Interviewer: The target is a 4Fe-4S Wbl-type domain-containing protein from Acrocarpospora: MTLLQLPRTIAPPNTLSDLNELRLTVMAYGTCRGTTNPDAWFPDEPDWEDDSQEATEARGTHKQTARMLCGGCPVRAECLEAALAEEQLLPRSAIHGIRGARSAWERLKLRRSRQRSATRQTRKAA

The starting binder is a nanobody of 120 residues: QVQLQESGGGLVQAGGSLRLSCAASGSISNVYGEGWYRQAPGKQRELVAAINVKGKEYYANSVKGRFTISRDNAANTVYLQMNSLKPEDTAVYYCNVRSLYGDFEFQDYWGQGTQVTVSS

The two are predicted to dock like this:
Amino acid sequence: MTLLQLPRTIAPPNTLSDLNELRLTVMAYGTCRGTTNPDAWFPDEPDWEDDSQEATEARGTHKQTARMLCGGCPVRAECLEAALAEEQLLPRSAIHGIRGARSAWERLKLRRSRQRSATRQTRKAA
Amino acid sequence: QVQLQESGGGLVQAGGSLRLSCAASGSISNVYGEGWYRQAPGKQRELVAAINVKGKEYYANSVKGRFTISRDNAANTVYLQMNSLKPEDTAVYYCNVRSLYGDFEFQDYWGQGTQVTVSS
Repeated sequence: MTLLQLPRTIAPPNTLSDLNELRLTVMAYGTCRGTTNPDAWFPDEPDWEDDSQEATEARGTHKQTARMLCGGCPVRAECLEAALAEEQLLPRSAIHGIRGARSAWERLKLRRSRQRSATRQTRKAA
Repeated sequence: QVQLQESGGGLVQAGGSLRLSCAASGSISNVYGEGWYRQAPGKQRELVAAINVKGKEYYANSVKGRFTISRDNAANTVYLQMNSLKPEDTAVYYCNVRSLYGDFEFQDYWGQGTQVTVSS
């Protein structure tokens, strides 16, 4: 399987209908559909507050695992945006697994980055 | 009864082209999308290309830029244009039609498969 960066992006969904279309797309064409080894998508995650060297190395390993499992998936962009939308209001402890070629840790960081950018844009528009 | 029939496979030299066709006989209700999958010996079947009813196209990374999926609604036929073929593209290619029934449940219809062999 070719390891692929995520060069293609799609806009976050604005409505439940948009989110459901992303979900259907992932269910239709996701490479993980029909896997015989679903546990591979759920590596043990360090606590999100753990800043030890061991936790940092594990997160690096999980990043590589996510790219290996999902990097060739034709709908990984849709999968990622569906995941972020579903997880937007969940506590960090409820966010698990590899989705959209991203580890749970990577999705949490992306969520925070988007929230910070949205806050800056709102303050400038005011 | 719905039957899907692939055609257009064969033996071709690396760098060559083939065009696969998939003709459907009969009607399938609630089509969500159509696609091409392939399976090489010792490997799992993988999605190659798909086109949904809104015309959105999806490609495996290994074929992007070389393969193009298209649909002729009047002919009830889906095509896969395969250019710049490589030995790694050697596989049995299967046509798929996927219908949606219920909220998130799919029914798959499959063709019999057509062999594509790319020699170096």

Where do they meet?

Designer: Mainly along the target helix bearing Glu21, Leu24, Thr25, Met27, Ala28 and Tyr29, with Pro74, Val75 and Glu78 nearby. Numbering is sequential along each chain, with no antibody scheme. Every structure and outcome here is computed, and none comes from an assay. Each step changes the best binder so far, the template.

Interviewer: Does p.Arg98Lys push affinity up or down?

Designer: Up, the prediction says. In CDR3, Arg98 touches target Ala28 and hydrogen-bonds to its backbone. Lysine gives up that bond but rests against both Ala28 and Tyr29, so the slimmer side chain may fit better. Its charge remains near the target's positive Arg33. This becomes the template.

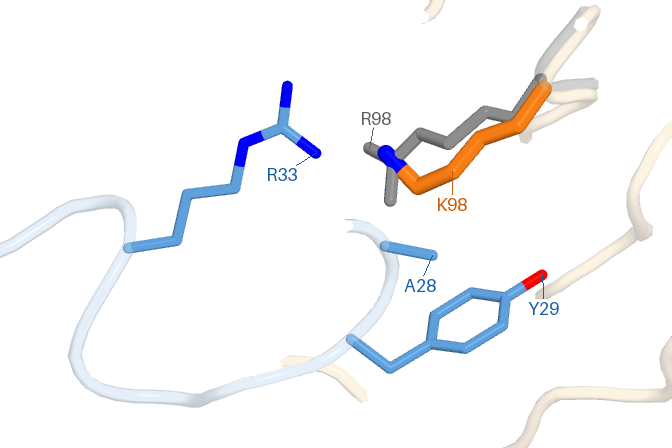
The p.Arg98Lys change, with the old side chain gray, the new one orange, and target Ala28, Tyr29 and Arg33 blue. Only one of the repeated predictions is pictured each time, with dashes for its possible hydrogen bonds; the text follows the consensus of the predictions, so the two can differ.

Interviewer: Say we introduce p.Tyr58Phe. Gain, loss, or no real change in binding?

Designer: No real change is predicted, so the template stays. Without its hydroxyl, this CDR2 ring still meets target Thr25 and Val75, though it leaves Tyr29. The hydroxyl seems dispensable here.

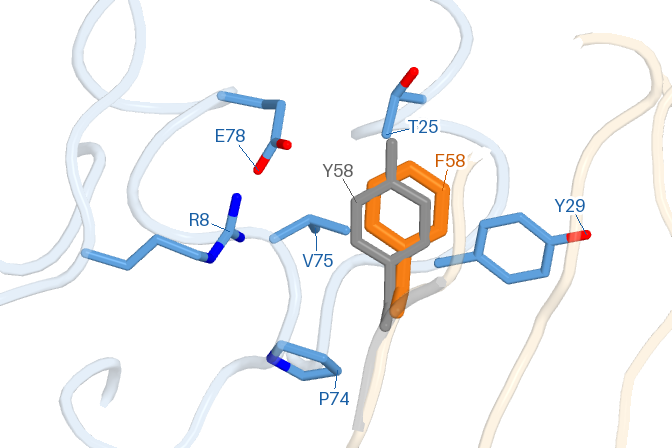
The p.Tyr58Phe change beside target Thr25, Tyr29 and Val75.

Interviewer: Weaker or stronger: the binder with p.Ala50Leu, p.Tyr58Trp and p.Phe106Trp?

Designer: Far weaker, as modelled, and the pose shifts. In CDR2, residue 50 moves from target Tyr29 to Leu24, while Trp58 leaves Val75 to spread along the helix. In CDR3, Trp106 trades target Leu24, Met27 and Ala28 for Leu19, Asn20, Arg23 and Glu86. The combined bulk probably doesn't fit, but no single change can be blamed.

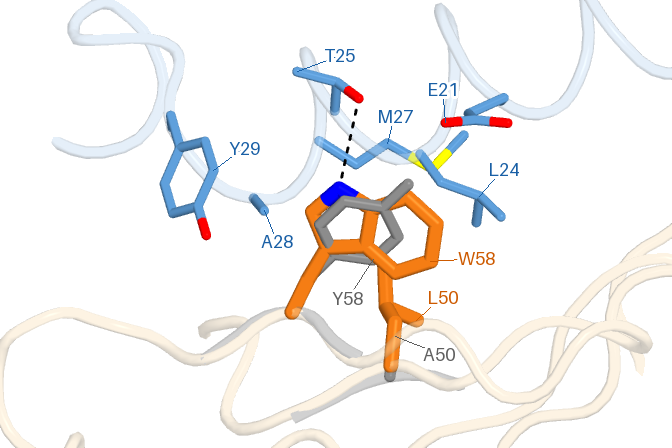
The p.Tyr58Trp and p.Ala50Leu changes near target Leu24, Thr25 and Tyr29, with the old binder laid onto the new pose.

Interviewer: Compare the p.Lys56Arg variant with the template: which binds more tightly?

Designer: Neither; they look equivalent in the prediction. Lys56 in CDR2 sits near the target's like-charged Arg8, whereas arginine has no lasting contact. Any repulsion relieved seems minor, and the template stays.

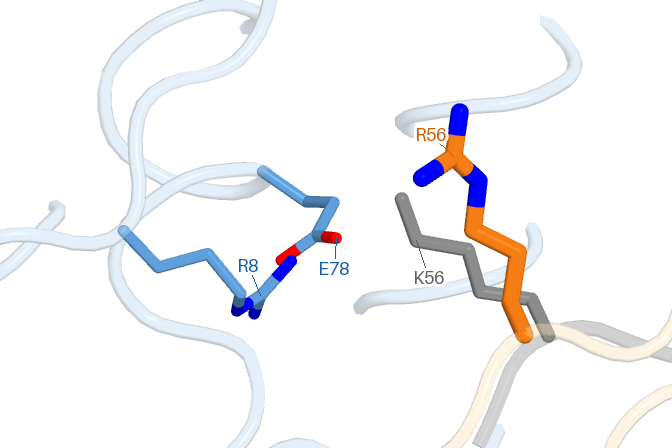
The p.Lys56Arg change with target Arg8 and Glu78.

Interviewer: Would p.Val53Arg disrupt binding?

Designer: No, predicted binding looks undisturbed. Val53 in CDR2 has no steady partner, while arginine forms a salt bridge with target Glu21. Binder Tyr58 gains a hydrogen bond to target Glu78, but binder Lys54 loses its own bridge to Glu21. One bridge may simply replace another, and the change isn't kept.

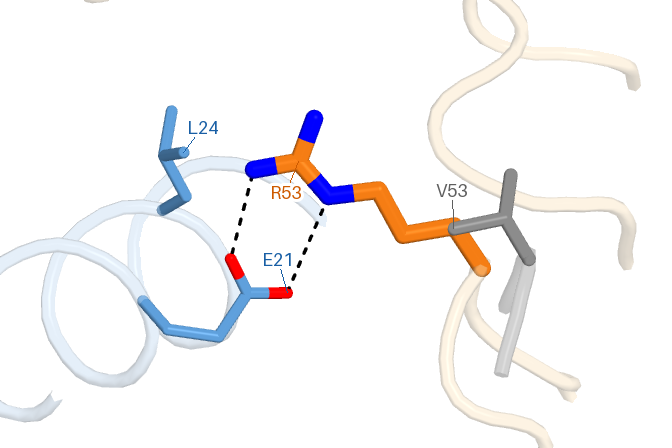
The p.Val53Arg change with target Glu21 and Leu24.

Interviewer: Do p.Tyr32Phe, p.Lys54Val and p.Lys56Arg together move affinity up or down?

Designer: Neither direction, by the prediction. In CDR1, Phe32 loses tyrosine's hydrogen bonds to target Thr25 but adds packing against Glu21 and Thr25. Val54 forfeits the salt bridge to target Glu21, and Arg56 finds no stable partner. Gains and losses may cancel, and the template stands.

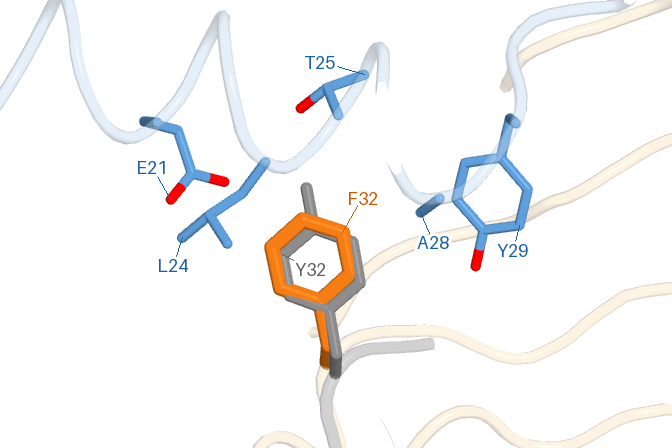
The p.Tyr32Phe change against target Glu21, Leu24, Thr25, Ala28 and Tyr29.

Interviewer: Suppose we make p.Tyr58Ser. Gain, loss, or no real change?

Designer: A large predicted loss. Tyrosine lies against target Thr25, Tyr29 and Val75, and serine is probably too small to cover that surface. The variant can't be placed reliably, so its contacts are unknown. Since phenylalanine is tolerated, the ring appears to be what matters.

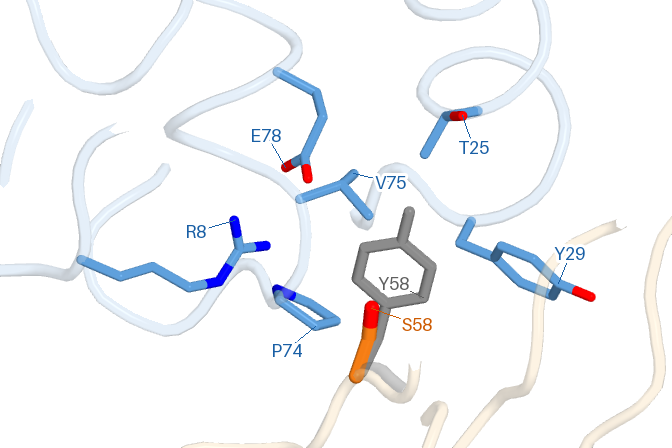
The p.Tyr58Ser variant laid onto the earlier pose, near target Thr25, Tyr29 and Val75.

Interviewer: Weaker or stronger with p.Gly33Arg, p.Glu34Leu and p.Leu100Ile?

Designer: Much weaker, computationally, with no dependable pose. In the template, CDR1's Gly33 and Glu34 only graze target Tyr29, and CDR3's Leu100 leans on target Leu24. Replacing glycine with arginine could crowd the interface or strain the backbone, but the three effects can't be separated.

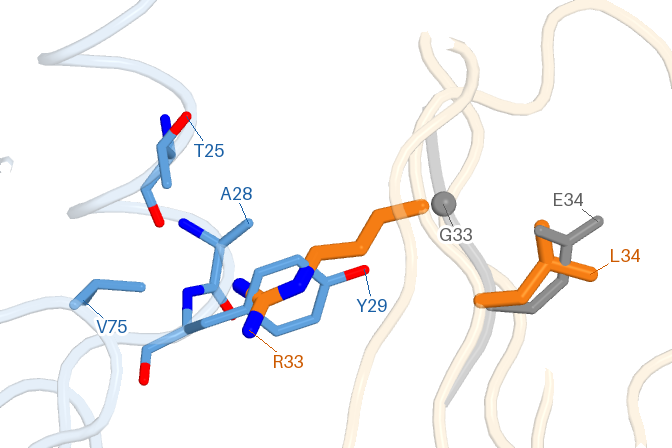
The p.Gly33Arg and p.Glu34Leu changes laid onto the earlier pose, near target Ala28 and Tyr29.

Interviewer: Which binds more tightly, the template or a variant with p.Tyr58Asn, p.Tyr59Ser and p.Asp108Tyr?

Designer: The template, by a wide predicted margin. The variant settles into no convincing arrangement. Binder Tyr59 and Asp108 originally just brush target Pro74 and Arg33, respectively. Losing the well-packed ring at 58 is a plausible cause, given the serine step, though the other changes may contribute.

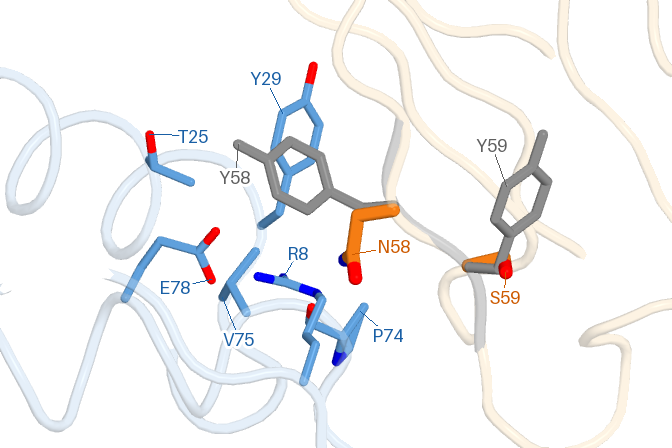
The p.Tyr58Asn and p.Tyr59Ser changes laid onto the earlier pose, near target Tyr29, Pro74 and Val75.

Interviewer: Would p.Tyr32Phe, p.Asn52Thr and p.Lys56Arg disrupt binding?

Designer: No, they are predicted to enhance it, and all three enter the template. Phe32 again exchanges hydrogen bonds for broader packing on the helix. In CDR2, Thr52 lightly touches target Tyr29, where asparagine has no steady contact. Arg56 lacks lysine's closeness to target Arg8, and binder Tyr58 gains a hydrogen bond to target Glu78. Unlike the earlier Phe32 combination, this one has Thr52 and retains Lys54, and either difference could matter.

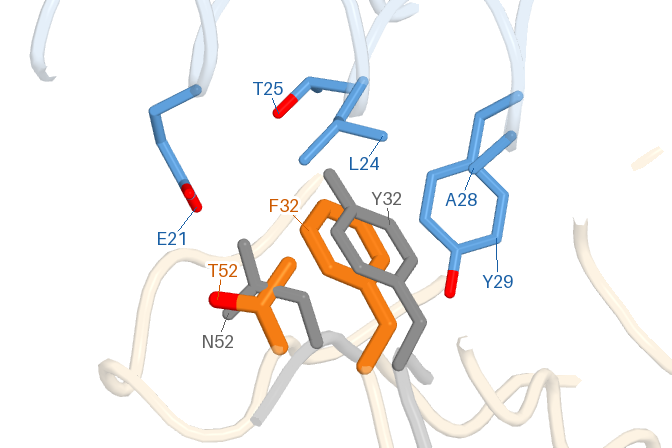
The p.Tyr32Phe and p.Asn52Thr changes with target Glu21, Thr25 and Tyr29.

Interviewer: Does p.Phe32Ala send affinity up or down?

Designer: Sharply down, in the model. The ring spans target Glu21, Leu24, Thr25, Ala28 and Tyr29, while alanine's methyl holds none of them steadily. That suggests Phe32 is a central anchor.

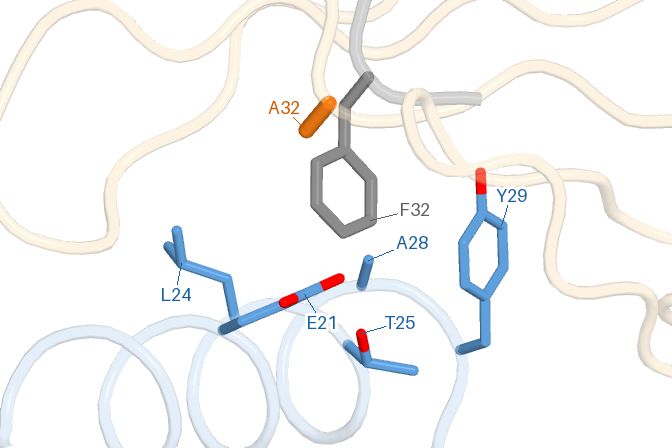
The p.Phe32Ala change facing target Glu21, Leu24, Thr25, Ala28 and Tyr29.

Interviewer: Say we combine p.Phe32Leu, p.Glu34Ala and p.Tyr59Leu. Gain, loss, or no real change?

Designer: A heavy computed loss. Leu32, though hydrophobic, sustains none of the ring's contacts, while residues 34 and 59 still skim target Tyr29 and Pro74. Binder Arg56 gains a salt bridge to target Glu21, and binder Phe104 leaves target Asn20. The missing ring at 32 is the likeliest cause, although this step doesn't isolate it.

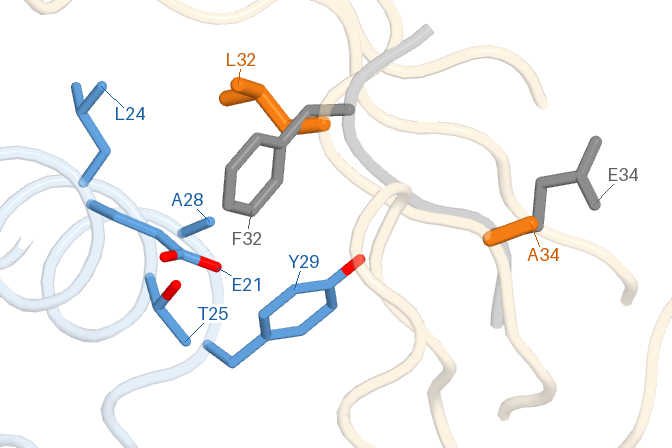
The p.Phe32Leu and p.Glu34Ala changes with target Leu24, Thr25 and Tyr29.

Interviewer: Weaker or stronger: the binder with p.Ala50Met?

Designer: Weaker, as predicted. Methionine meets target Tyr29 just as alanine does, but binder Tyr58 loses its hold on target Thr25, Val75 and Glu78. New bonds from binder Arg56 to target Glu21 and from Lys98 to the Ala28 backbone apparently don't compensate. The longer side chain may push Tyr58 aside.

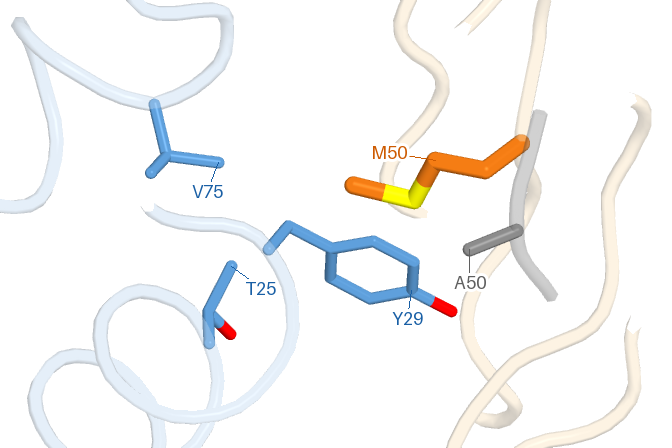
The p.Ala50Met change beside target Thr25, Tyr29 and Val75.

Interviewer: Compare the template with a variant carrying p.Ala50Phe, p.Leu100Val and p.Asp103Tyr. Which binds more tightly?

Designer: The template is expected to, by far, and the variant has no trustworthy pose. In the template, Ala50 sits against target Tyr29, while CDR3's Leu100 contacts target Leu24 and Asp103 just reaches it. Crowding at 50 would agree with the methionine result, but the CDR3 changes could also hurt.

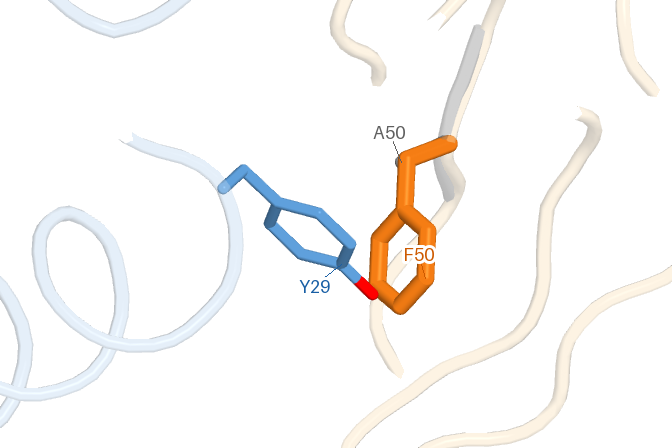
The p.Ala50Phe change laid onto the earlier pose, beside target Tyr29.

Interviewer: Would p.Phe104Thr disrupt binding?

Designer: No, modelled binding is about the same, so the template stays. This CDR3 ring covers target Asn20, Arg23, Leu24 and Met27, and threonine keeps only Met27. The contacts don't explain why that costs so little.

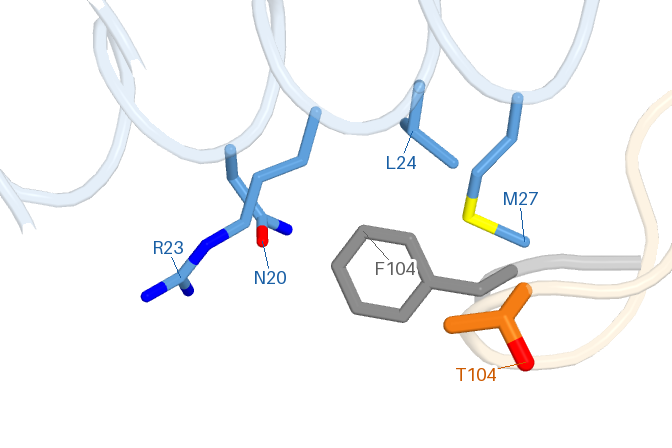
The p.Phe104Thr change with target Asn20, Arg23, Leu24 and Met27.

Interviewer: On the current template, does p.Val53Arg push affinity up or down?

Designer: Up, by the prediction, and it joins the template. Arginine again forms a salt bridge with target Glu21, where valine offers no steady contact. This time no other contact is lost in exchange, which may explain why the same change fares differently.

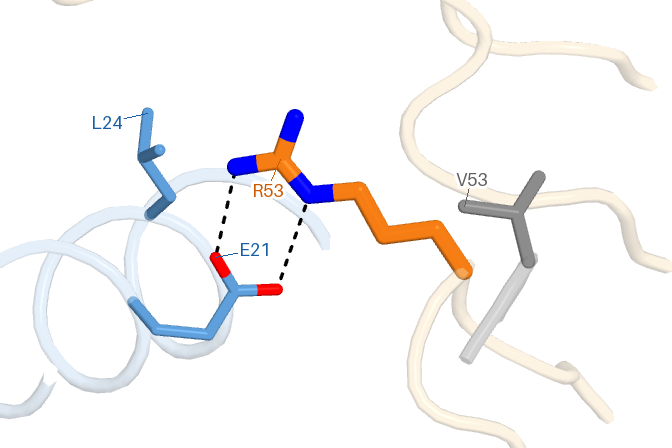
The p.Val53Arg change beside target Glu21 and Leu24.

Interviewer: Say we add p.Thr52Val. Gain, loss, or no real change?

Designer: No real change in computed binding. Replacing the hydroxyl with a methyl turns a glancing contact with target Tyr29 into fuller packing, without evident benefit. Thr52 stays.

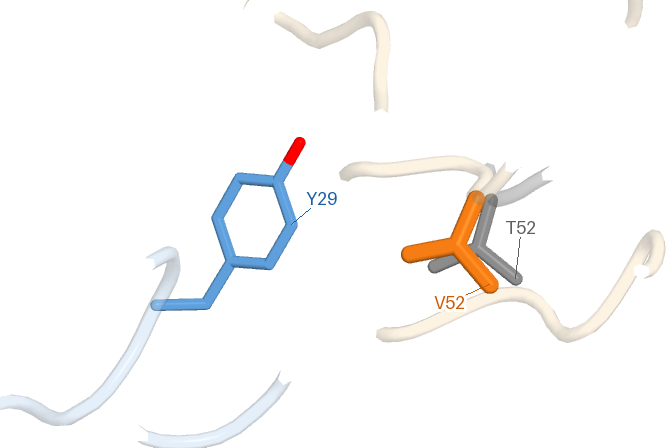
The p.Thr52Val change beside target Tyr29.

Interviewer: Which design comes out best overall?

Designer: The one carrying p.Tyr32Phe, p.Asn52Thr, p.Val53Arg, p.Lys56Arg and p.Arg98Lys. Its interface is confidently modelled, and it is predicted to bind far better than the starting binder: QVQLQESGGGLVQAGGSLRLSCAASGSISNVFGEGWYRQAPGKQRELVAAITRKGREYYANSVKGRFTISRDNAANTVYLQMNSLKPEDTAVYYCNVKSLYGDFEFQDYWGQGTQVTVSS

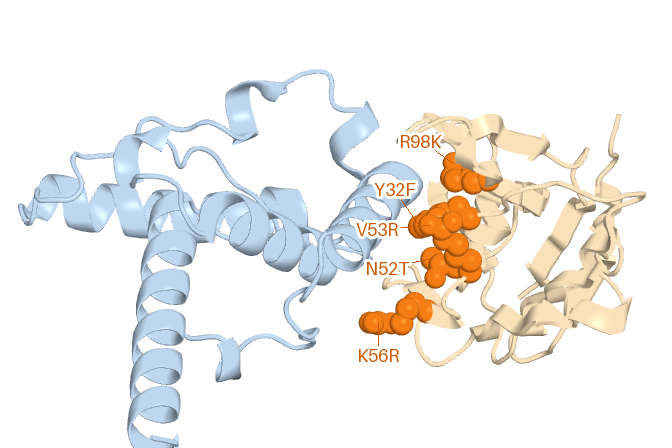
The whole final complex, with the target pale blue, the binder pale orange, and side chains that differ from the start as orange spheres.

Interviewer: So what does this target want from a binder?

Designer: The predictions favor two aromatic anchors: phenylalanine at binder position 32, across the target helix, and tyrosine or phenylalanine at 58, against target Thr25 and Val75. Next to target Tyr29, they prefer a small alanine at 50 and lysine over arginine at 98. Binder Leu47, Leu100 and Phe106 add hydrophobic cover, though none is tested alone, while 52 and 104 allow some variation.

Around that core, the favored design pairs binder Arg53 with target Glu21 and binder Arg56 with target Glu78. Context matters, since Arg53 helps on only one of two templates and Arg56 alone is neutral. The predictions argue against removing the rings at 32 or 58, and against adding bulk at 50.